Q: What are the two sequences?

A: The target is a phosphorylated carbohydrates phosphatase from Actinomycetaceae: MSLPWGILFDMDGTLTDTEKLWFQAETEVLGELGRPWRAGDEMDIIGLNLIDAATHLATMLEIDIEPAELGWMLTERVAAIGREQGMPWRPGAYEILELVARLGIPSALVTASHMAFAQLALEQAPAGTLEVAVTGDQTLIGKPDPEPYLMGIERLGVPAERTLAFEDSVHGLTSALAAGCVTVGVPLKVDISGVDGAILIDSLADVDEAFLRAVMP

The starting design is a 90-residue minibinder: MTPEEERKMFREFLKVVKEFFPKEDELIIFKLALNFAFYVASGIEKGKIYSEEEYKEFLSDEIKRRGIDISEEEVEEYIDKMIEVAEKYL

This is the structural model for those sequences.
């Protein structure tokens, strides 16, 4: 069985466990606006995109700010936090990137996060990995639409049926499958067992060369 | 540029995007402004020259993909205004 010709990685929840950085960013920005939130308030925005979350926060906390402006402030803050603290790589994430580089397989980052934040993962990744990035500021539709993965495939210059995608979410798996990628799910917080066509693994630490060959048709 | 100046610049971007894409929803308007800010912020931070051509390619592809009813003349005017905003803060 041959190796994949290219590999696409989701960032948030897949390569990195970044939820705590977002929570910190939200706490800091709201505090600076004089509208600190209380423990439990974060539950009100779980699962919302950034603009819907910013809209909810501005309304709930009676902040006189455009939701998009608040969204920008949150984006700037999470990037600053990631720069200070480093990106929180999931177990096996750094090692799979090293493996991919050793095997000479081109790789891409495909993330809903803004480049200002995603850039930190690109900078901290092993040399020769994540040569291509598709970030949330480069797409209009986003996951679960195949758009982000189709862009990643095109930029890597490989056929979709010879690419392998790693994701942790229903929306991300749906996006990669719709783009025609061979798709591996690595759950973190969400039950992804119901996504037809995805290959499920417990951890990126379980990935070796034999696995990469076995999952490709 | 200070965080306050960045916020002010972004607010002005949003105003221009809403003027030229009034039928698009808030998420699309935010992403259009964010996409333009990507090139400006990258250029400021790293000293890179912003490429108007790179933004034009992205915008043209998205206009076609989404079927946005906007003329080429309106697109050129939109880009000129976005650049004018950016230059106030550079």
């Amino acid at each position: 069985m041959s190796l994949p010709w290219g590999i696409l990685f989701d960032m948030d929840g897949t390569l990195t466990d970044t939820e705590k950085l977002w929570f910190q960013a939200e706490t800091e920005v709201l505090g600076e606006l004089g509208r600190p939130w209380r423990a439990g308030d974060e539950m009100d925005i779980i699962g919302l995109n950034l603009i819907d979350a910013a809209t909810h926060l501005a309304t709930m906390l009676e902040i006189d700010i455009e939701p998009a402006e608040l969204g920008w402030m949150l984006t700037e803050r999470v990037a600053a936090i990631g720069r200070e603290q480093g990106m929180p790589w999931r177990p096996g994430a750094y090692e799979i990137l090293e493996l991919v580089a050793r095997l000479g397989i081109p790789s891409a980052l495909v993330t809903a996060s803004h480049m200002a934040f995603a850039q930190l993962a690109l900078e901290q990744a092993p040399a020769g990995t994540l040569e291509v990035a598709v970030t949330g500021d480069q797409t209009l539709i986003g996951k679960p639409d195949p758009e982000p993965y189709l862009m990643g495939i095109e930029r890597l210059g490989v056929p979709a049926e010879r690419t392998l995608a790693f994701e942790d979410s229903v929306h991300g798996l749906t996006s990669a499958l719709a783009a025609g990628c061979v798709t591996v799910g690595v759950p973190l917080k969400v039950d992804i067992s119901g996504v037809d066509g995805a290959i499920l693994i417990d951890s990126l630490a379980d990935v070796d060369e034999a696995f990469l060959r076995a999952v490709m048709p | 540029m200070t965080p306050e100046e960045e916020r002010k610049m972004f607010r002005e971007f949003l105003k221009v995007v809403k003027e030229f894409f009034p039928k698009e929803d808030e998420l699309i308007i935010f992403k259009l402004a964010l996409n333009f800010a990507f090139y400006v912020a990258s250029g400021i931070e790293k000293g890179k020259i912003y490429s108007e051509e790179e933004y034009k390619e992205f915008l043209s592809d998205e206009i076609k993909r989404r079927g946005i009813d906007i003329s080429e003349e309106e697109v050129e005017e939109y880009i000129d205004k976005m650049i004018e905003v950016a230059e106030k803060y550079l």

Q: Where does the binder sit?

A: Its first helix lies against the target's E66 to E76 stretch. Its second reaches from there to the target's L50, I51, H114 and D137 to L140, and its third sits near the target's L140. All structures and binding effects here are computed predictions, not laboratory measurements. Each mutant is compared with the parent sequence, the best design up to that point.

Q: True or false: R7V makes the binder a weaker partner for the target.

A: True, it is predicted to be weaker. R7, in the binder's first helix, rests on the target's E69 and M73 and forms a salt bridge with E69. Valine is short and uncharged, so probably does neither, and the mutant has no reliable pose.

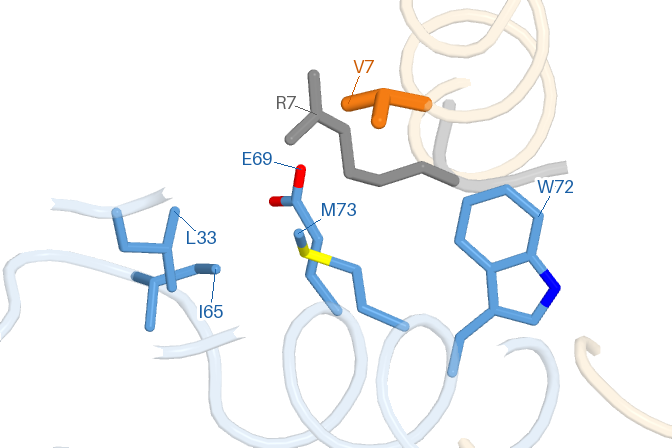
R7V near the target's E69, W72 and M73, with the old side chain gray, the new one orange and target residues blue. Here and below, any dashes link polar atoms that lie close in one sampled model; the text follows the consensus of the predictions, so the two can differ.

Q: Is the N35K mutant a weaker or stronger partner?

A: Weaker, the prediction suggests. N35, in the binder's second helix, hydrogen-bonds to the backbone of the target's D137. With lysine, the binding mode becomes uncertain. A compact amide may suit that bond better than a long, charged chain.

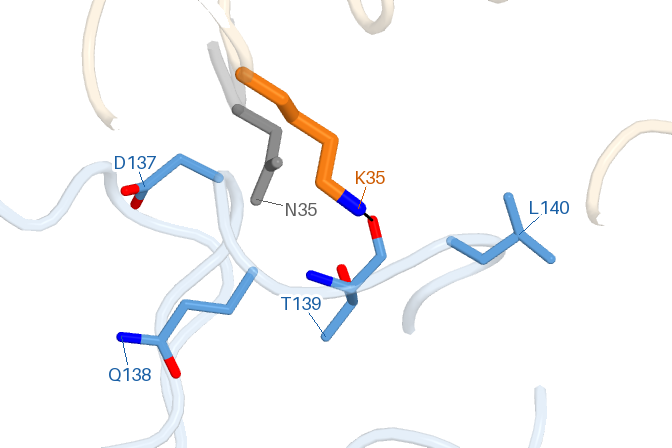
N35K beside the target's D137 to L140.

Q: Should R66Q be considered a gain-of-binding edit?

A: Yes, it is predicted to gain binding and joins the parent sequence. R66, in the binder's third helix, only grazes the target's L140 and I141, and glutamine makes no lasting contact. Elsewhere, binder R7, N35 and R65 pick up the target's W72, H114 and Q138 respectively, while binder I28 and K31 lose their packing on L140 and K31 loses a hydrogen bond to T139. Any benefit seems indirect.

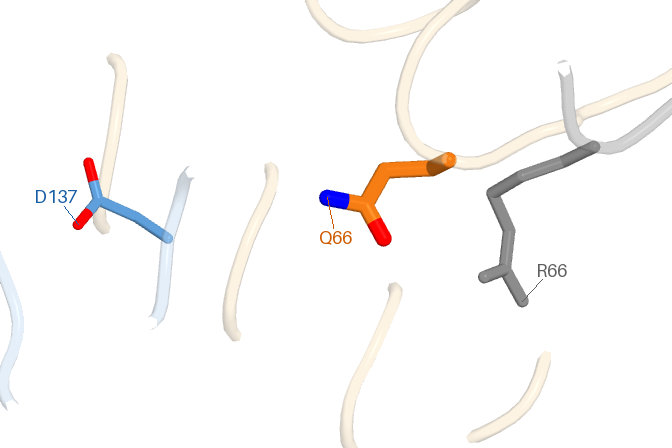
R66Q with the target's D137, the old binder overlaid on the new pose.

Q: Does R7K confer improved recognition of the target?

A: No, predicted recognition worsens sharply. Binder R7 now lies against the target's E69, W72 and M73, whereas the lysine mutant has no dependable placement. Since valine also loses, arginine's reach and broad, flat tip may matter beyond its charge.

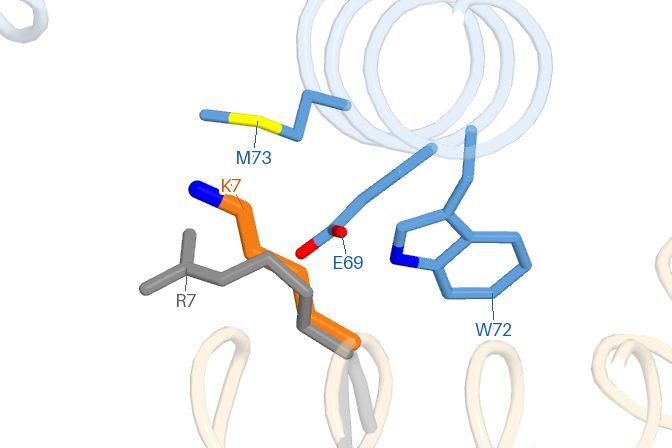
R7K overlaid on the parent's pose, near the target's E69, W72 and M73.

Q: Does K18H help or hurt?

A: It hurts badly in the prediction. K18, in the binder's first helix, forms a salt bridge with the target's E66. Histidine is shorter and mostly neutral, so it probably cannot keep that pairing, and no convincing complex emerges.

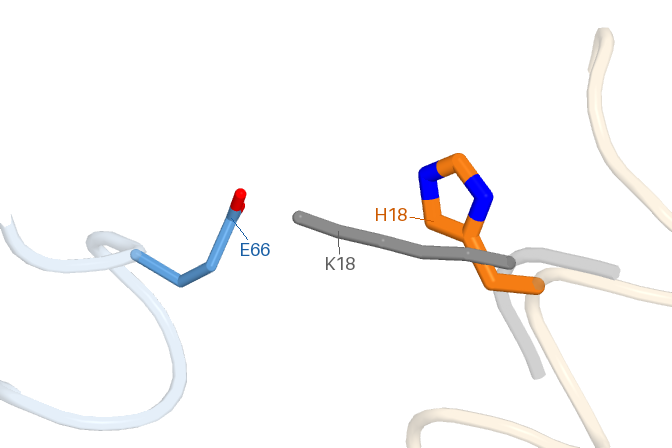
K18H beside the target's E66.

Q: Can I order N35K on the current parent sequence without worrying about losing binding?

A: No, binding is expected to drop steeply. Binder N35 now hydrogen-bonds to the target's H114, and lysine again leaves the pose unresolved. It fares poorly in both backgrounds despite the target's acidic D137 nearby.

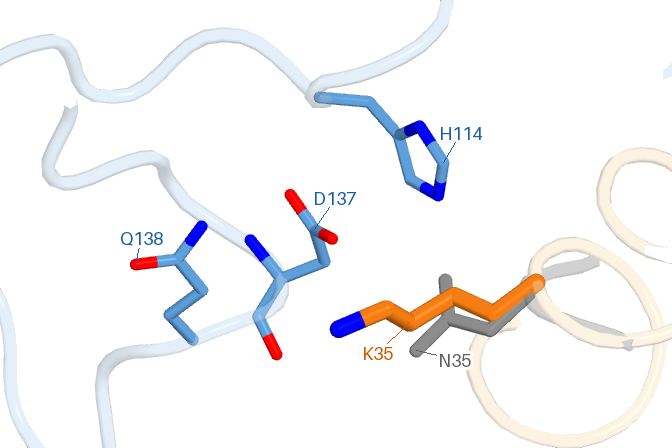
N35K overlaid on the parent's pose, near the target's H114, D137 and Q138.

Q: True or false: A41K weakens binding.

A: False, predicted binding strengthens, and the edit is carried forward. A41, in the binder's second helix, has no consistent target contact. Lysine just reaches the target's W72 and E76, while binder R7 comes off W72. A positive charge near E76 plausibly helps, though the contact is light.

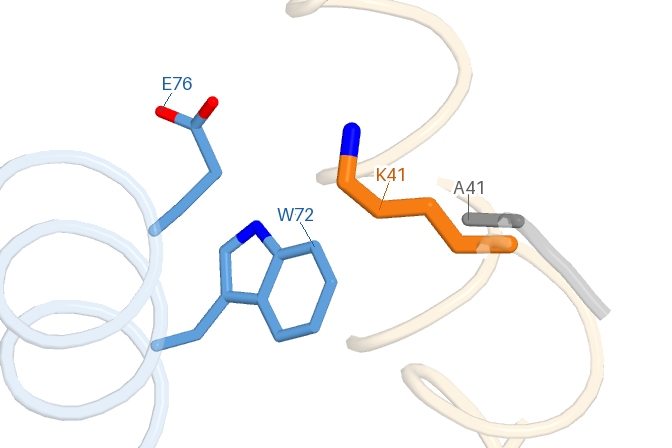
A41K near the target's W72 and E76.

Q: Is the F30E mutant a weaker or stronger partner?

A: Weaker, as modelled. F30, in the binder's second helix, sits against the target's L50, I51, A68 and G71. Glutamate keeps only I51 and A68, and placing a charge on this nonpolar patch is probably costly. Binder E26 also ends up near the like-charged E66 of the target.

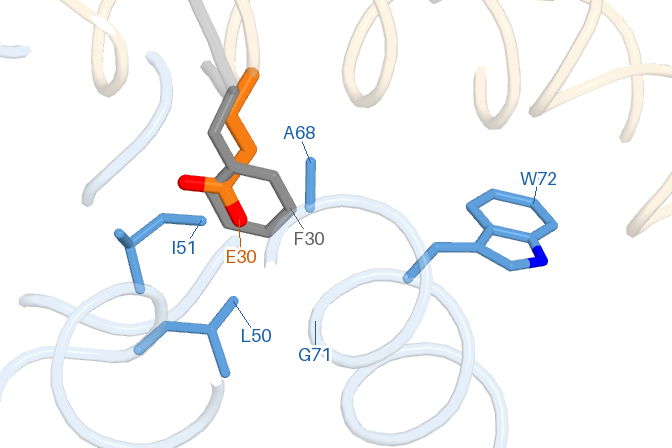
F30E among the target's L50, I51, A68, G71 and W72.

Q: Should R11K be considered a gain-of-binding edit?

A: No, predicted binding is about the same, so the parent sequence stays. In the binder's first helix, either residue lies against the target's E69 and forms a salt bridge with it. Binder R7 regains the target's W72, with no evident benefit.

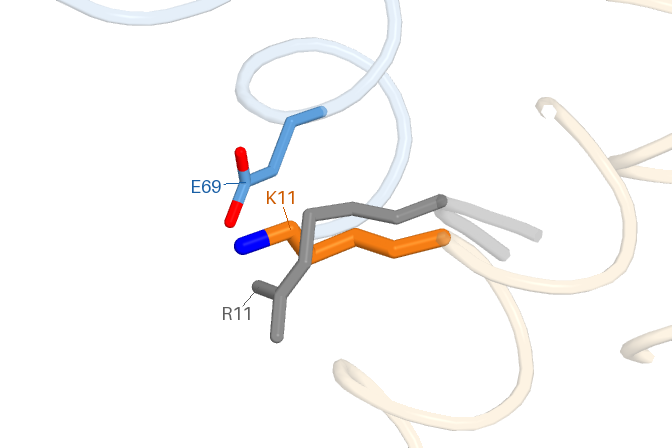
R11K beside the target's E69.

Q: Does L14Q confer improved recognition?

A: No, computed recognition is far worse. L14, in the binder's first helix, rests on the target's A68. The mutant docks differently, with glutamine against the target's H114 and D137. The leucine may supply a nonpolar contact that holds the original arrangement.

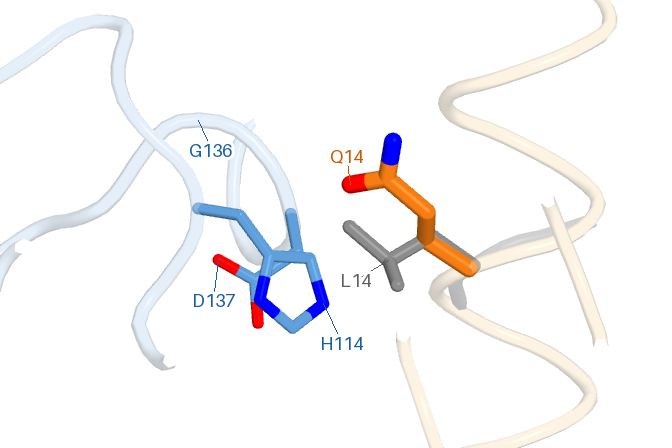
L14Q with the target's H114, G136 and D137, the old binder overlaid on the new pose.

Q: Does N35M help or hurt?

A: It hurts, according to the prediction. Binder N35's hydrogen bond to the target's H114 gives way to a glancing methionine contact. Binder F38 loses H114 too, although binder R7 and L27 gain the target's W72 and N49. Taken with lysine, this suggests that position 35 needs a short hydrogen-bonding side chain.

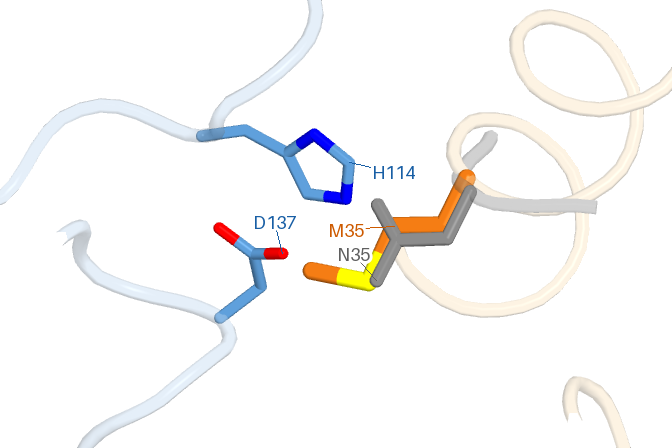
N35M near the target's H114 and D137.

Q: Can I order R11E without worrying about losing binding?

A: No, a large drop is predicted, with no trustworthy pose. The edit replaces binder R11's salt bridge to the target's E69 with a likely repulsion. Because lysine is tolerated, positive charge seems to be what counts here.

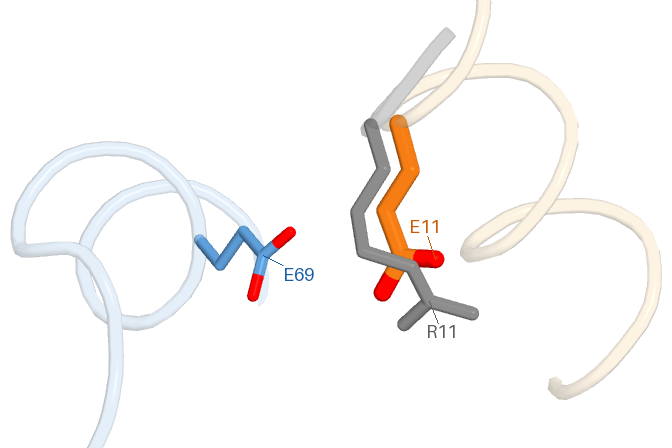
R11E beside the target's E69.

Q: True or false: K18D weakens binding.

A: True, modelled binding is weaker. Binder K18's salt bridge to the target's E66 disappears, and aspartate finds no stable partner. Both replacements at 18 point to a need for a long, positive side chain, though the contacts do not explain why histidine costs more.

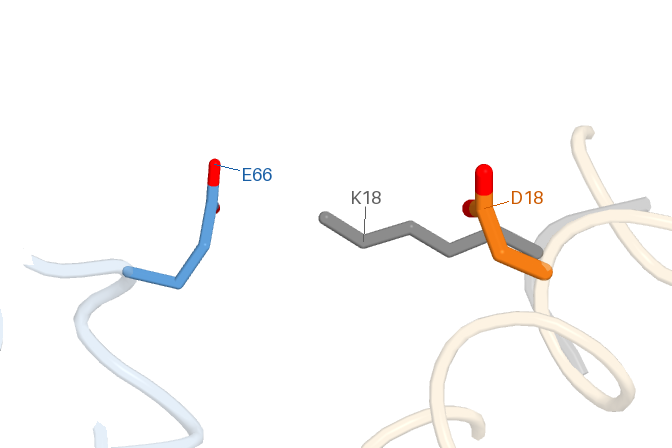
K18D near the target's E66.

Q: Is the F10M mutant a weaker or stronger partner?

A: Weaker, by prediction. F10, in the binder's first helix, covers the target's A68, E69 and W72, and methionine loses E69. Binder E6, F30 and N35 gain contacts with the target's W72, P67 and D137 backbone respectively, but these do not appear to compensate. The aromatic ring probably fills this surface better.

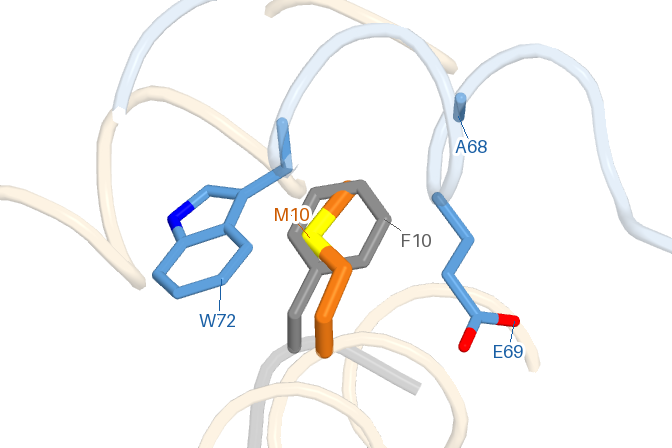
F10M against the target's A68, E69 and W72.

Q: Should F30M be considered a gain-of-binding edit?

A: Yes, a gain is predicted, and it enters the parent sequence. Methionine keeps binder F30's contacts with the target's L50, I51 and A68, giving up G71. Unlike glutamate, it is nonpolar and retains L50. Its flexibility may let it fit better than the rigid ring.

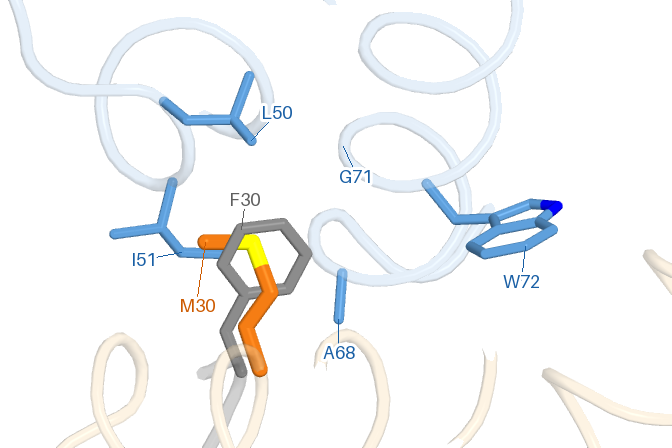
F30M among the target's L50, I51, A68, G71 and W72.

Q: Does E62F confer improved recognition?

A: Yes, predicted recognition improves, and the edit is kept. At position 62, in the binder's third helix, both residues merely brush the target's D137. However, binder K31 gains a hydrogen bond to the target's G136 backbone, binder N35 settles against D137, and binder R65 trades packing on the target's Q138 for a hydrogen bond to its backbone. Removing a negative charge near D137 may let this region fit more closely.

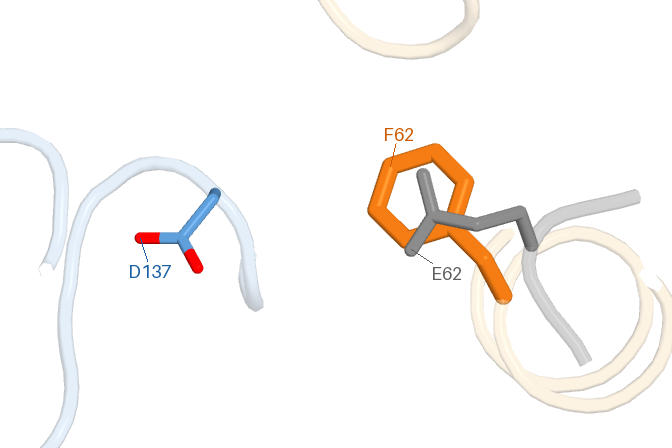
E62F near the target's D137.

Q: Does F38W help or hurt?

A: It hurts greatly in the prediction. F38, in the binder's second helix, spans the target's W72, T75, E76, H114 and A116. Tryptophan keeps H114 and A116 and adds M115, but loses the W72 helix, even as binder F62 presses onto the target's D137. The larger ring probably cannot fit the same space.

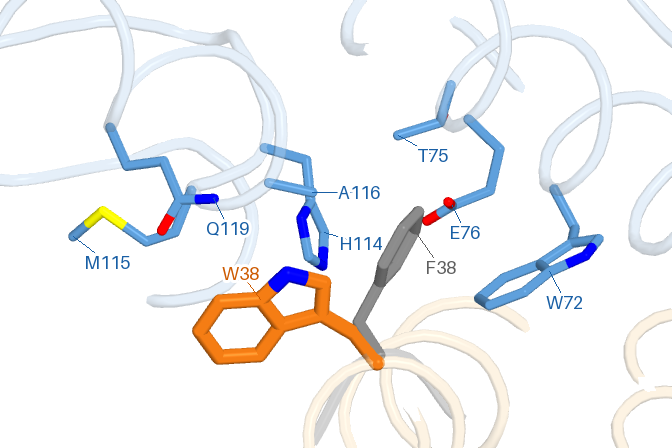
F38W among the target's W72, T75, E76, H114, M115 and A116.

Q: Which design is best overall?

A: The one carrying R66Q/A41K/F30M/E62F, which is predicted to bind far better than the start, with a confidently modelled interface. In it, binder K41 lies on the target's W72 and forms a salt bridge with E76, and binder Q66 rests on the target's L140.

Its sequence is: MTPEEERKMFREFLKVVKEFFPKEDELIIMKLALNFAFYVKSGIEKGKIYSEEEYKEFLSDFIKRQGIDISEEEVEEYIDKMIEVAEKYL

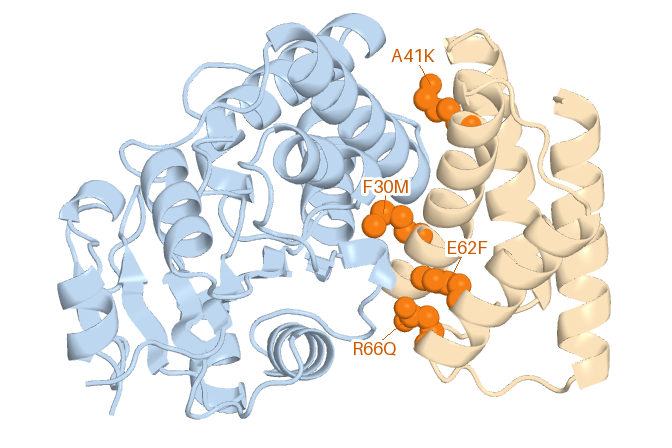
The whole final complex, with the target pale blue, the binder pale orange and side chains that differ from the start as orange spheres.

Q: What does this target want from a binder?

A: The predictions favor positive side chains facing the target's E66, E69 and E76: arginine specifically at binder position 7, arginine or lysine at 11, and lysine at 18 and 41. They favor nonpolar coverage of the target's L50, I51, A68 and W72, with phenylalanine at binder positions 10 and 38, leucine at 14 and methionine at 30. Hydrogen bonds to the target's H114 and G136 to T139 come from binder N35, K31 and R65, though only N35 is probed by edits. Uncharged residues at binder positions 62 and 66 seem to help indirectly.

On the binder, the predictions argue against losing the positive charge at 7, 11 or 18, polar residues at 14 or 30, long side chains at 35, giving up the ring at 10, and enlarging the ring at 38.